Mutating a minibinder against an ArnR1-like winged helix-turn-helix domain

The binder covered a largely hydrophobic, helical surface and an adjoining loop on an ArnR1-like winged helix-turn-helix domain-containing protein from a Candidatus Bathyarchaeota archaeon. All structures and outcomes here were computed, and none was tested at the bench.

Target sequence: MKKFRQSTRGEFIVDLSIRDCSKRRDKLQIIAEILGIARRNALKTQIMYRANLSFTQINDYLNFMLETHLLEKRTENGKDYYRATNNGVRYLQLYCALMDLLSSKDFKSEKLLESLPM

Starting binder, 74 residues: DEEIEELKRALRRLKRNAGSPGAVKDYERLKKRLLEIFIKYGANADKMEGAEELIEMMEEVREAIKEAERAAAQ

Predicted structure:
Amino acid sequence: MKKFRQSTRGEFIVDLSIRDCSKRRDKLQIIAEILGIARRNALKTQIMYRANLSFTQINDYLNFMLETHLLEKRTENGKDYYRATNNGVRYLQLYCALMDLLSSKDFKSEKLLESLPM
Amino acid sequence: DEEIEELKRALRRLKRNAGSPGAVKDYERLKKRLLEIFIKYGANADKMEGAEELIEMMEEVREAIKEAERAAAQ
């Protein structure tokens, strides 16, 4: 079973191959969580707290998500608010559907049943 | 991207051949390809419509394989 155990880079693209002993979230999961929190306007500190991110992590994720148009930023009264764009909501929907597909065990082959009489 | 179109073609072929030996293994392989594409392009707005269609096609192929397995069990 593969994990997010090595080759972590500054880039936000990670292999979603299975992790073994690790409880660490992969970057795609973190992006999805941020988008869920930011479905309504959210402050950076609200996102940081609810997604359990360090100061460095939140800045890296927000910069990436703004650059890729998953989030938009609006400044009101000196405070920065973040909100999922339509693309961000799409990403979240696709992420959820993808996770359902990856966890599915819908097939029983006639060949498998014949080879496992136990 | 060409990777998305290649995966679409492979999914259409697999749907037509859902009763073939190895269809389940092919489906699992194409799921991994979809994951790779999502990692690579999922944050890219230009690719999101393609990814959405791929997920729908994956579901259609899954159902076709399940149907073929039921038919073969009769």

The binder's second and third helices made the contacts, with its F38 resting among target L28, Y91, L94, Y95 and L98. Each mutant was compared with the template, meaning the best design so far. Mutated residues are always the binder's, and the partners they touch are the target's.

Mutant 1 combined Y27F and M48Q. Y27 had rested on F107, and M48 on R90, Y91 and L94. The pair was notable for impairing predicted binding. No reliable placement emerged; a polar amide may have suited the greasy site at 48 poorly, though Y27F was not tested separately.

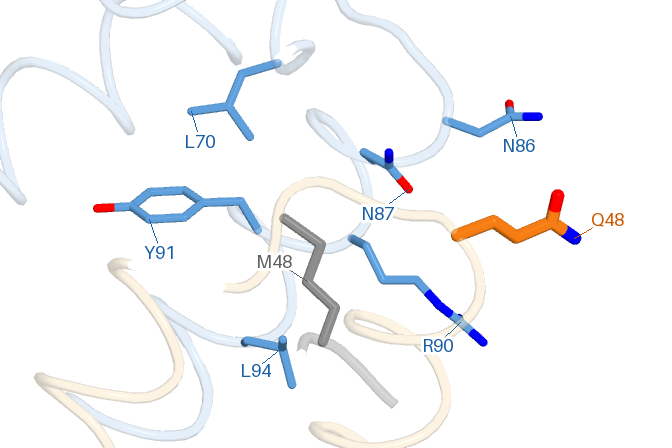
M48Q overlaid on the template's pose near target R90, Y91 and L94, with the old side chain gray, the new one orange and target residues blue. These views use one predicted model apiece and draw its polar contacts as dashes; some don't hold up in repeat predictions, and the text doesn't count them.

Mutant 2 carried E49D and E69K. E49 had no lasting partner, and E69 lay against F107. With these included, the binder was predicted to outbind the template, and both were kept. D49 formed a salt bridge with R90, a plausible source of the gain, while K69 stayed on F107.

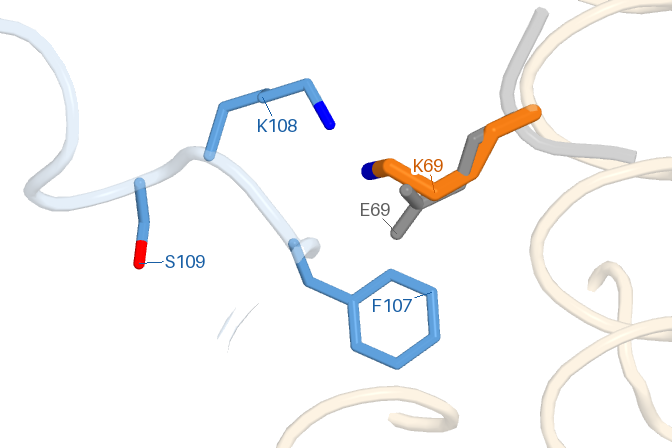
E69K beside target F107, K108 and S109.

Mutant 3 made A43E, A45G and M58L, where A43 had touched F64, A45 had grazed N87 and M58 had met L101. The prediction: a much worse binder. It could not be placed reliably, leaving no contacts to explain why.

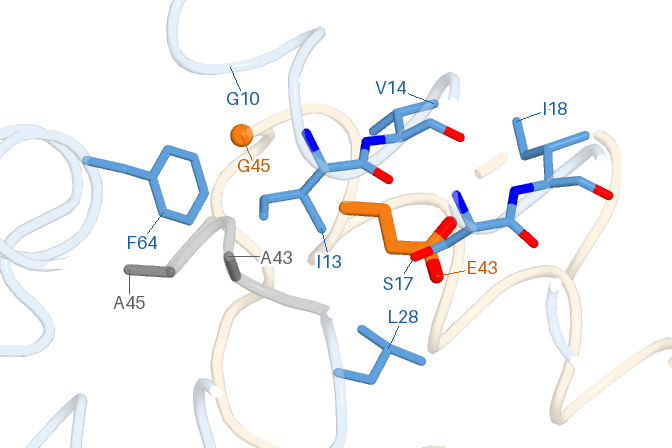
A43E and A45G overlaid on the template's pose, with target I13, L28 and F64.

Mutant 4 took only A43E and A45G, at the same sites by F64 and N87. This pair was informative because it too sharply impaired predicted binding. The placement was again uncertain, so M58L was not needed for the loss. Glycine may have loosened the binder's loop, but glutamate's part remained unresolved.

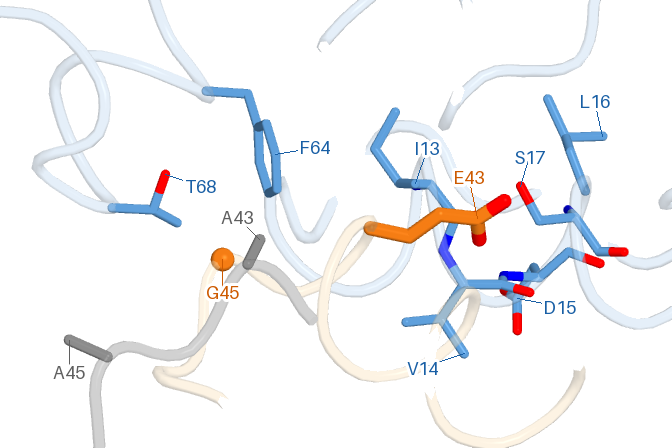
A43E and A45G overlaid on the template's pose near target F64 and T68.

Mutant 5 combined A43G and A45V, by F64 and N87, with I65L and K66R. I65 and K66 had both touched F107, and K66 had paired with D106. With this set, the binder was expected to fall far short of the template. It found no dependable position, and no single cause could be identified.

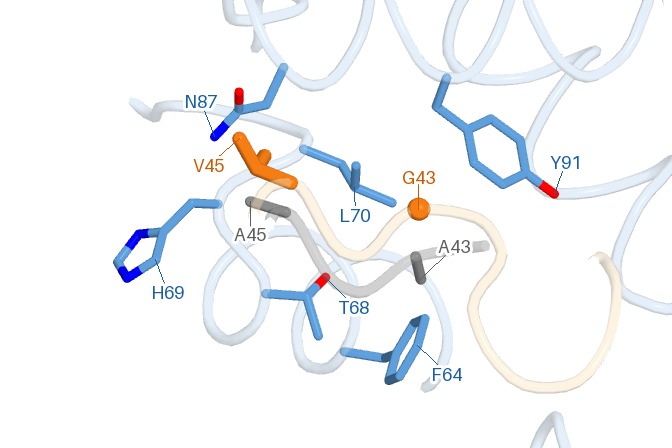
A43G and A45V overlaid on the template's pose near target F64, T68 and N87.

Mutant 6 carried K32R, M48L and A51M. Only M48 had steady partners: N87, R90, Y91 and L94. The prediction: a better binder, which became the template. L48 retained N87 and R90, M51 reached L94, and R32 stayed free. Binder I39 also gained R24, and binder I55 gained L98. Methionine probably covered hydrophobic surface that alanine could not reach.

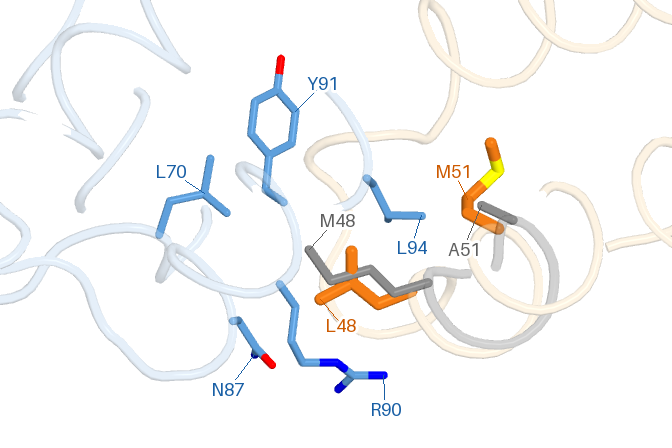
M48L and A51M with target N87, R90, Y91 and L94.

Mutant 7 made E28K, K31R, N44K and K47N. E28 had brushed F107, K31 had touched L101 and L102 and hydrogen-bonded to the L101 backbone, and the others had no regular partners. The set was of interest for leaving predicted binding about level, and was not kept. R31 preserved the hydrogen bond and the other sites remained peripheral, which may explain the tolerance.

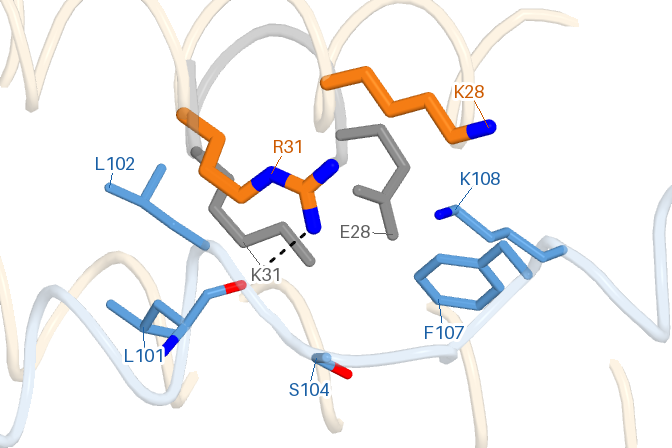
K31R and E28K near target L101, L102 and F107.

Mutant 8 combined L34A, E36R, K40R and N44Q. Only L34 had a steady contact, with L98. Carrying these, the binder was predicted to outperform the template, and replaced it. A34 only skimmed L98, but binder L35 now reached it and binder I55 gained L94. Trimming the leucine may have let its neighbours settle closer, although the other mutations, still without partners, could have contributed.

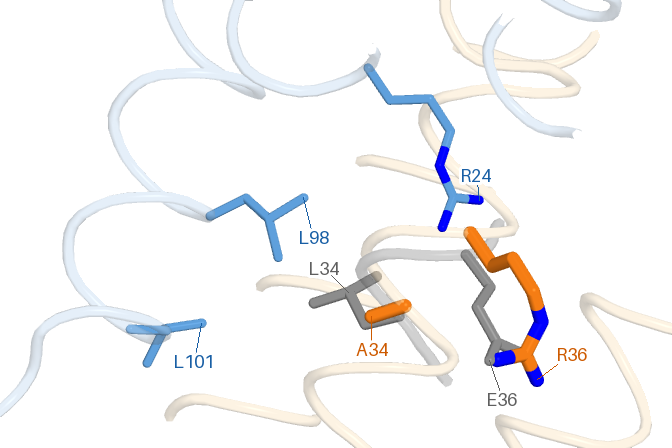
L34A and E36R with target R24, L98 and L101.

Mutant 9 made Q44A and A45G, where Q44 had been free and A45 had grazed N87. The prediction: a worse binder. Contacts at both sites were unchanged, but binder I55 lost L94. A more flexible loop was one possible reason.

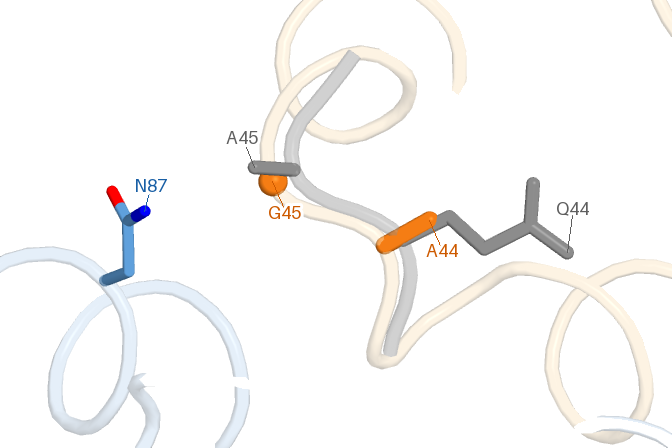
A45G and Q44A near target N87.

Mutant 10 carried L35V and K66R. L35 had lain against L98 and L102, and K66 against D106 and F107. The pair stood out for greatly impairing predicted binding. Yet the old partners remained, V35 added L116, and R66 formed a salt bridge with D106. The contacts did not explain the loss.

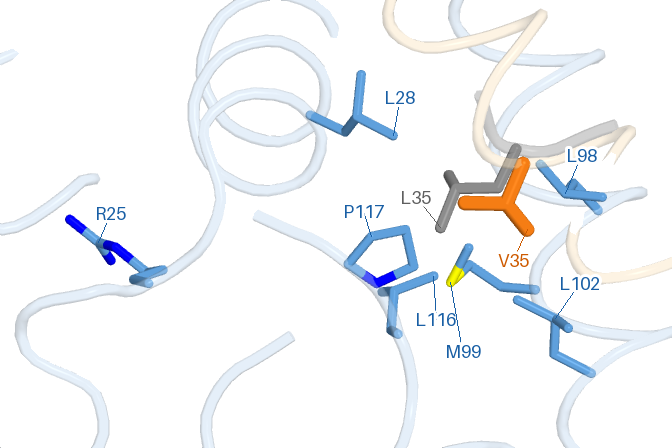
L35V among target L98, L102 and L116.

Mutant 11 combined L48I and R62K. L48 had touched N87 and R90, while R62 had touched L101 and F107 and paired with D106. With these present, the binder was expected to underperform the template. I48 lost N87, K62 lost L101 while keeping its salt bridge, and binder I55 lost L94. Side-chain shape and reach seemed to matter even when chemistry was conserved.

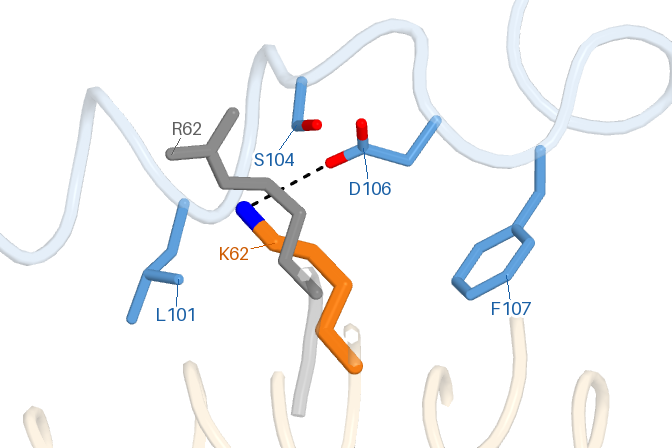
R62K near target L101, D106 and F107.

Mutant 12 made D49Y and I55K, replacing a salt bridge to R90 and packing against L94 and L98. The prediction: a far worse binder. No trustworthy complex emerged. Losing the charge pair and pushing a lysine among leucines were both plausible causes.

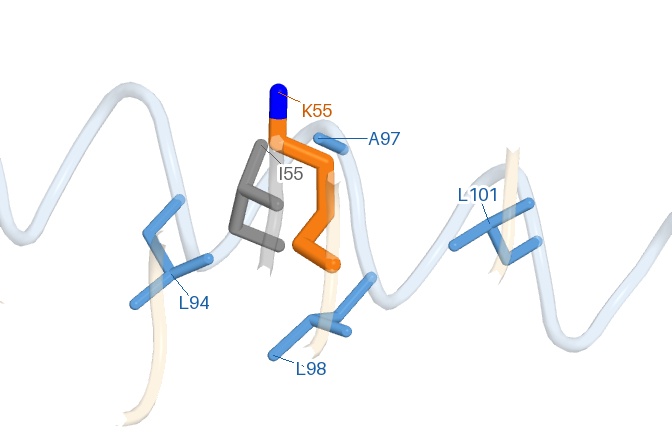
I55K overlaid on the template's pose among target L94, A97, L98 and L101.

Mutant 13 carried I37L and A43E. I37 had no steady partner, and A43 had rested on F64 and T68. The pair deserved attention because it improved predicted binding, and it became the template. L37 stayed free, but the binder shifted: E43 lay against K27 and L28, making a backbone hydrogen bond with K27. Binder K31 moved its hydrogen bond from the L101 backbone to that of F107, binder L35 gained L112, and binder V24 and Y27 left F107. Glutamate probably suited the positive K27. Unlike mutants 3 and 4, this one retained A45, although its background also differed.

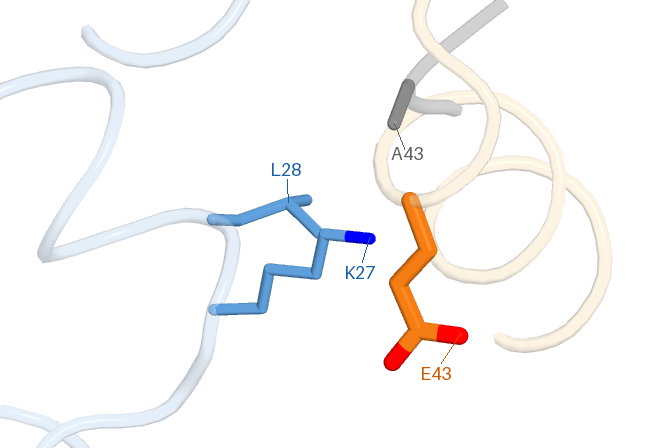
A43E beside target K27 and L28, with the earlier binder overlaid on the mutant's pose.

Mutant 14 combined I39M, G42D, E43K and A45L. I39 had touched L28, G42 had made a backbone hydrogen bond with Y91, E43 had met K27 and L28, and A45 had nestled against F64, T68 and L70. With this set, the binder was predicted to trail the template badly. M39 kept L28, but D42 lost the Y91 bond, L45 lost F64, and K43 put a positive charge near K27. The binder slid back toward its earlier contacts, perhaps through repulsion and crowding.

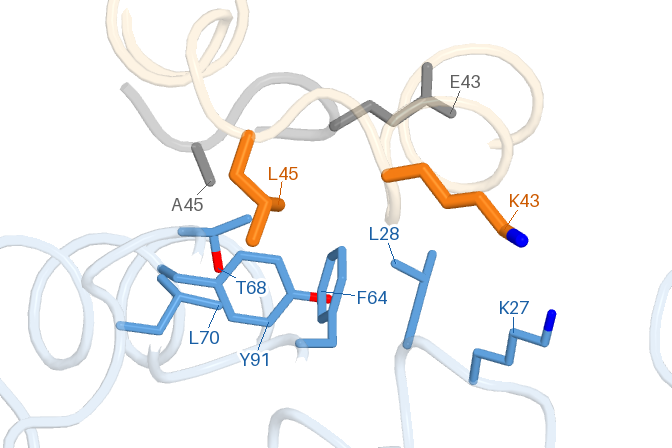
A45L and E43K near target K27, F64, T68 and L70.

Mutant 15 made E43N and M51F, where E43 had engaged K27 and L28, and M51 had touched Y91. The prediction: a much worse binder. N43 moved to F64 and T68, F51 moved to L94, and binder K31 returned to L101. This fitted a role for glutamate in holding the shifted pose, though the bulky ring may also have interfered.

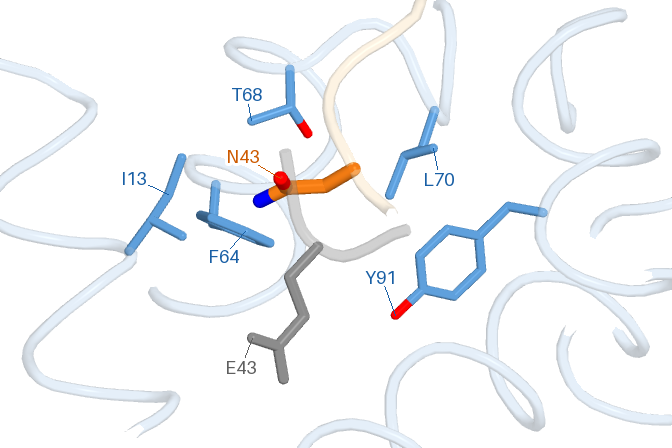
E43N near target F64 and T68, with the template overlaid on the mutant's pose.

Mutant 16 carried Q44A, A45G and M58L. Q44 had skimmed F64 and T68, A45 had packed against F64, T68 and L70, and M58 against L98 and F107. The set was instructive because it severely impaired predicted binding. The pose shifted, leaving A44 free, G45 just brushing N87 and L58 on L101. Every mutant containing A45G had lost ground, suggesting that the methyl group helped, although this mutation was never tested alone.

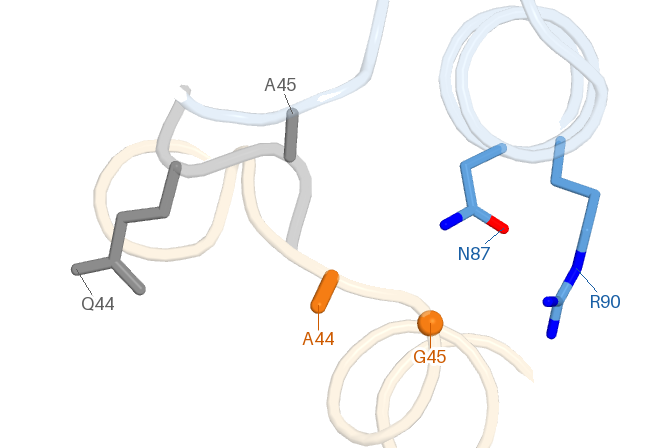
A45G and Q44A near target N87 and R90, with the template overlaid on the mutant's pose.

Mutant 13 was the best overall, with a confidently modelled interface and far better predicted binding than the start. It carried K32R, L34A, E36R, I37L, K40R, A43E, N44Q, M48L, E49D, A51M and E69K.

Final sequence: DEEIEELKRALRRLKRNAGSPGAVKDYERLKRRALRLFIRYGEQADKLDGMEELIEMMEEVREAIKEAKRAAAQ

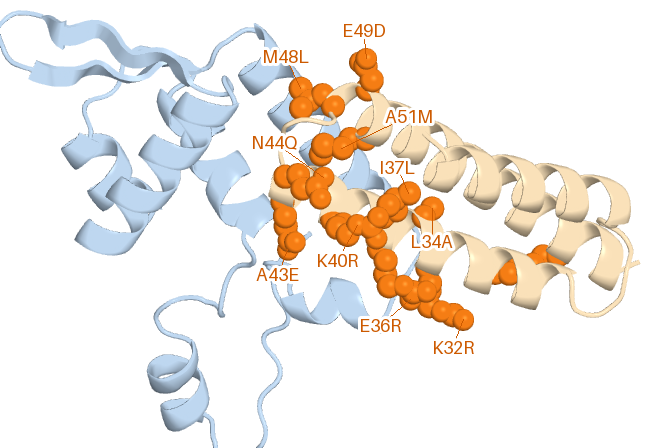
The whole final complex, with the target pale blue, the binder pale orange and side chains differing from the start as orange spheres.

The predictions favored a hydrophobic core of binder L35, F38, I39, L48, M51, I55 and M58 over target L28, Y91, L94, L98, L101 and their neighbours. Around it, they favored acids at binder 49 and 52 for target R90, glutamate at 43 beside target K27, and long basic side chains at 31 and 62 by target D106 and F107. Small residues suited the binder's turn, with G42 at target Y91 and A45 against target F64, T68 and L70. Although these mutations were only tested in combinations, the predictions argued against polar or charged residues at binder 48 and 55, lysine or asparagine at 43, glycine or larger side chains at 45, and assuming that conservative swaps such as L35V, K66R or R62K were harmless.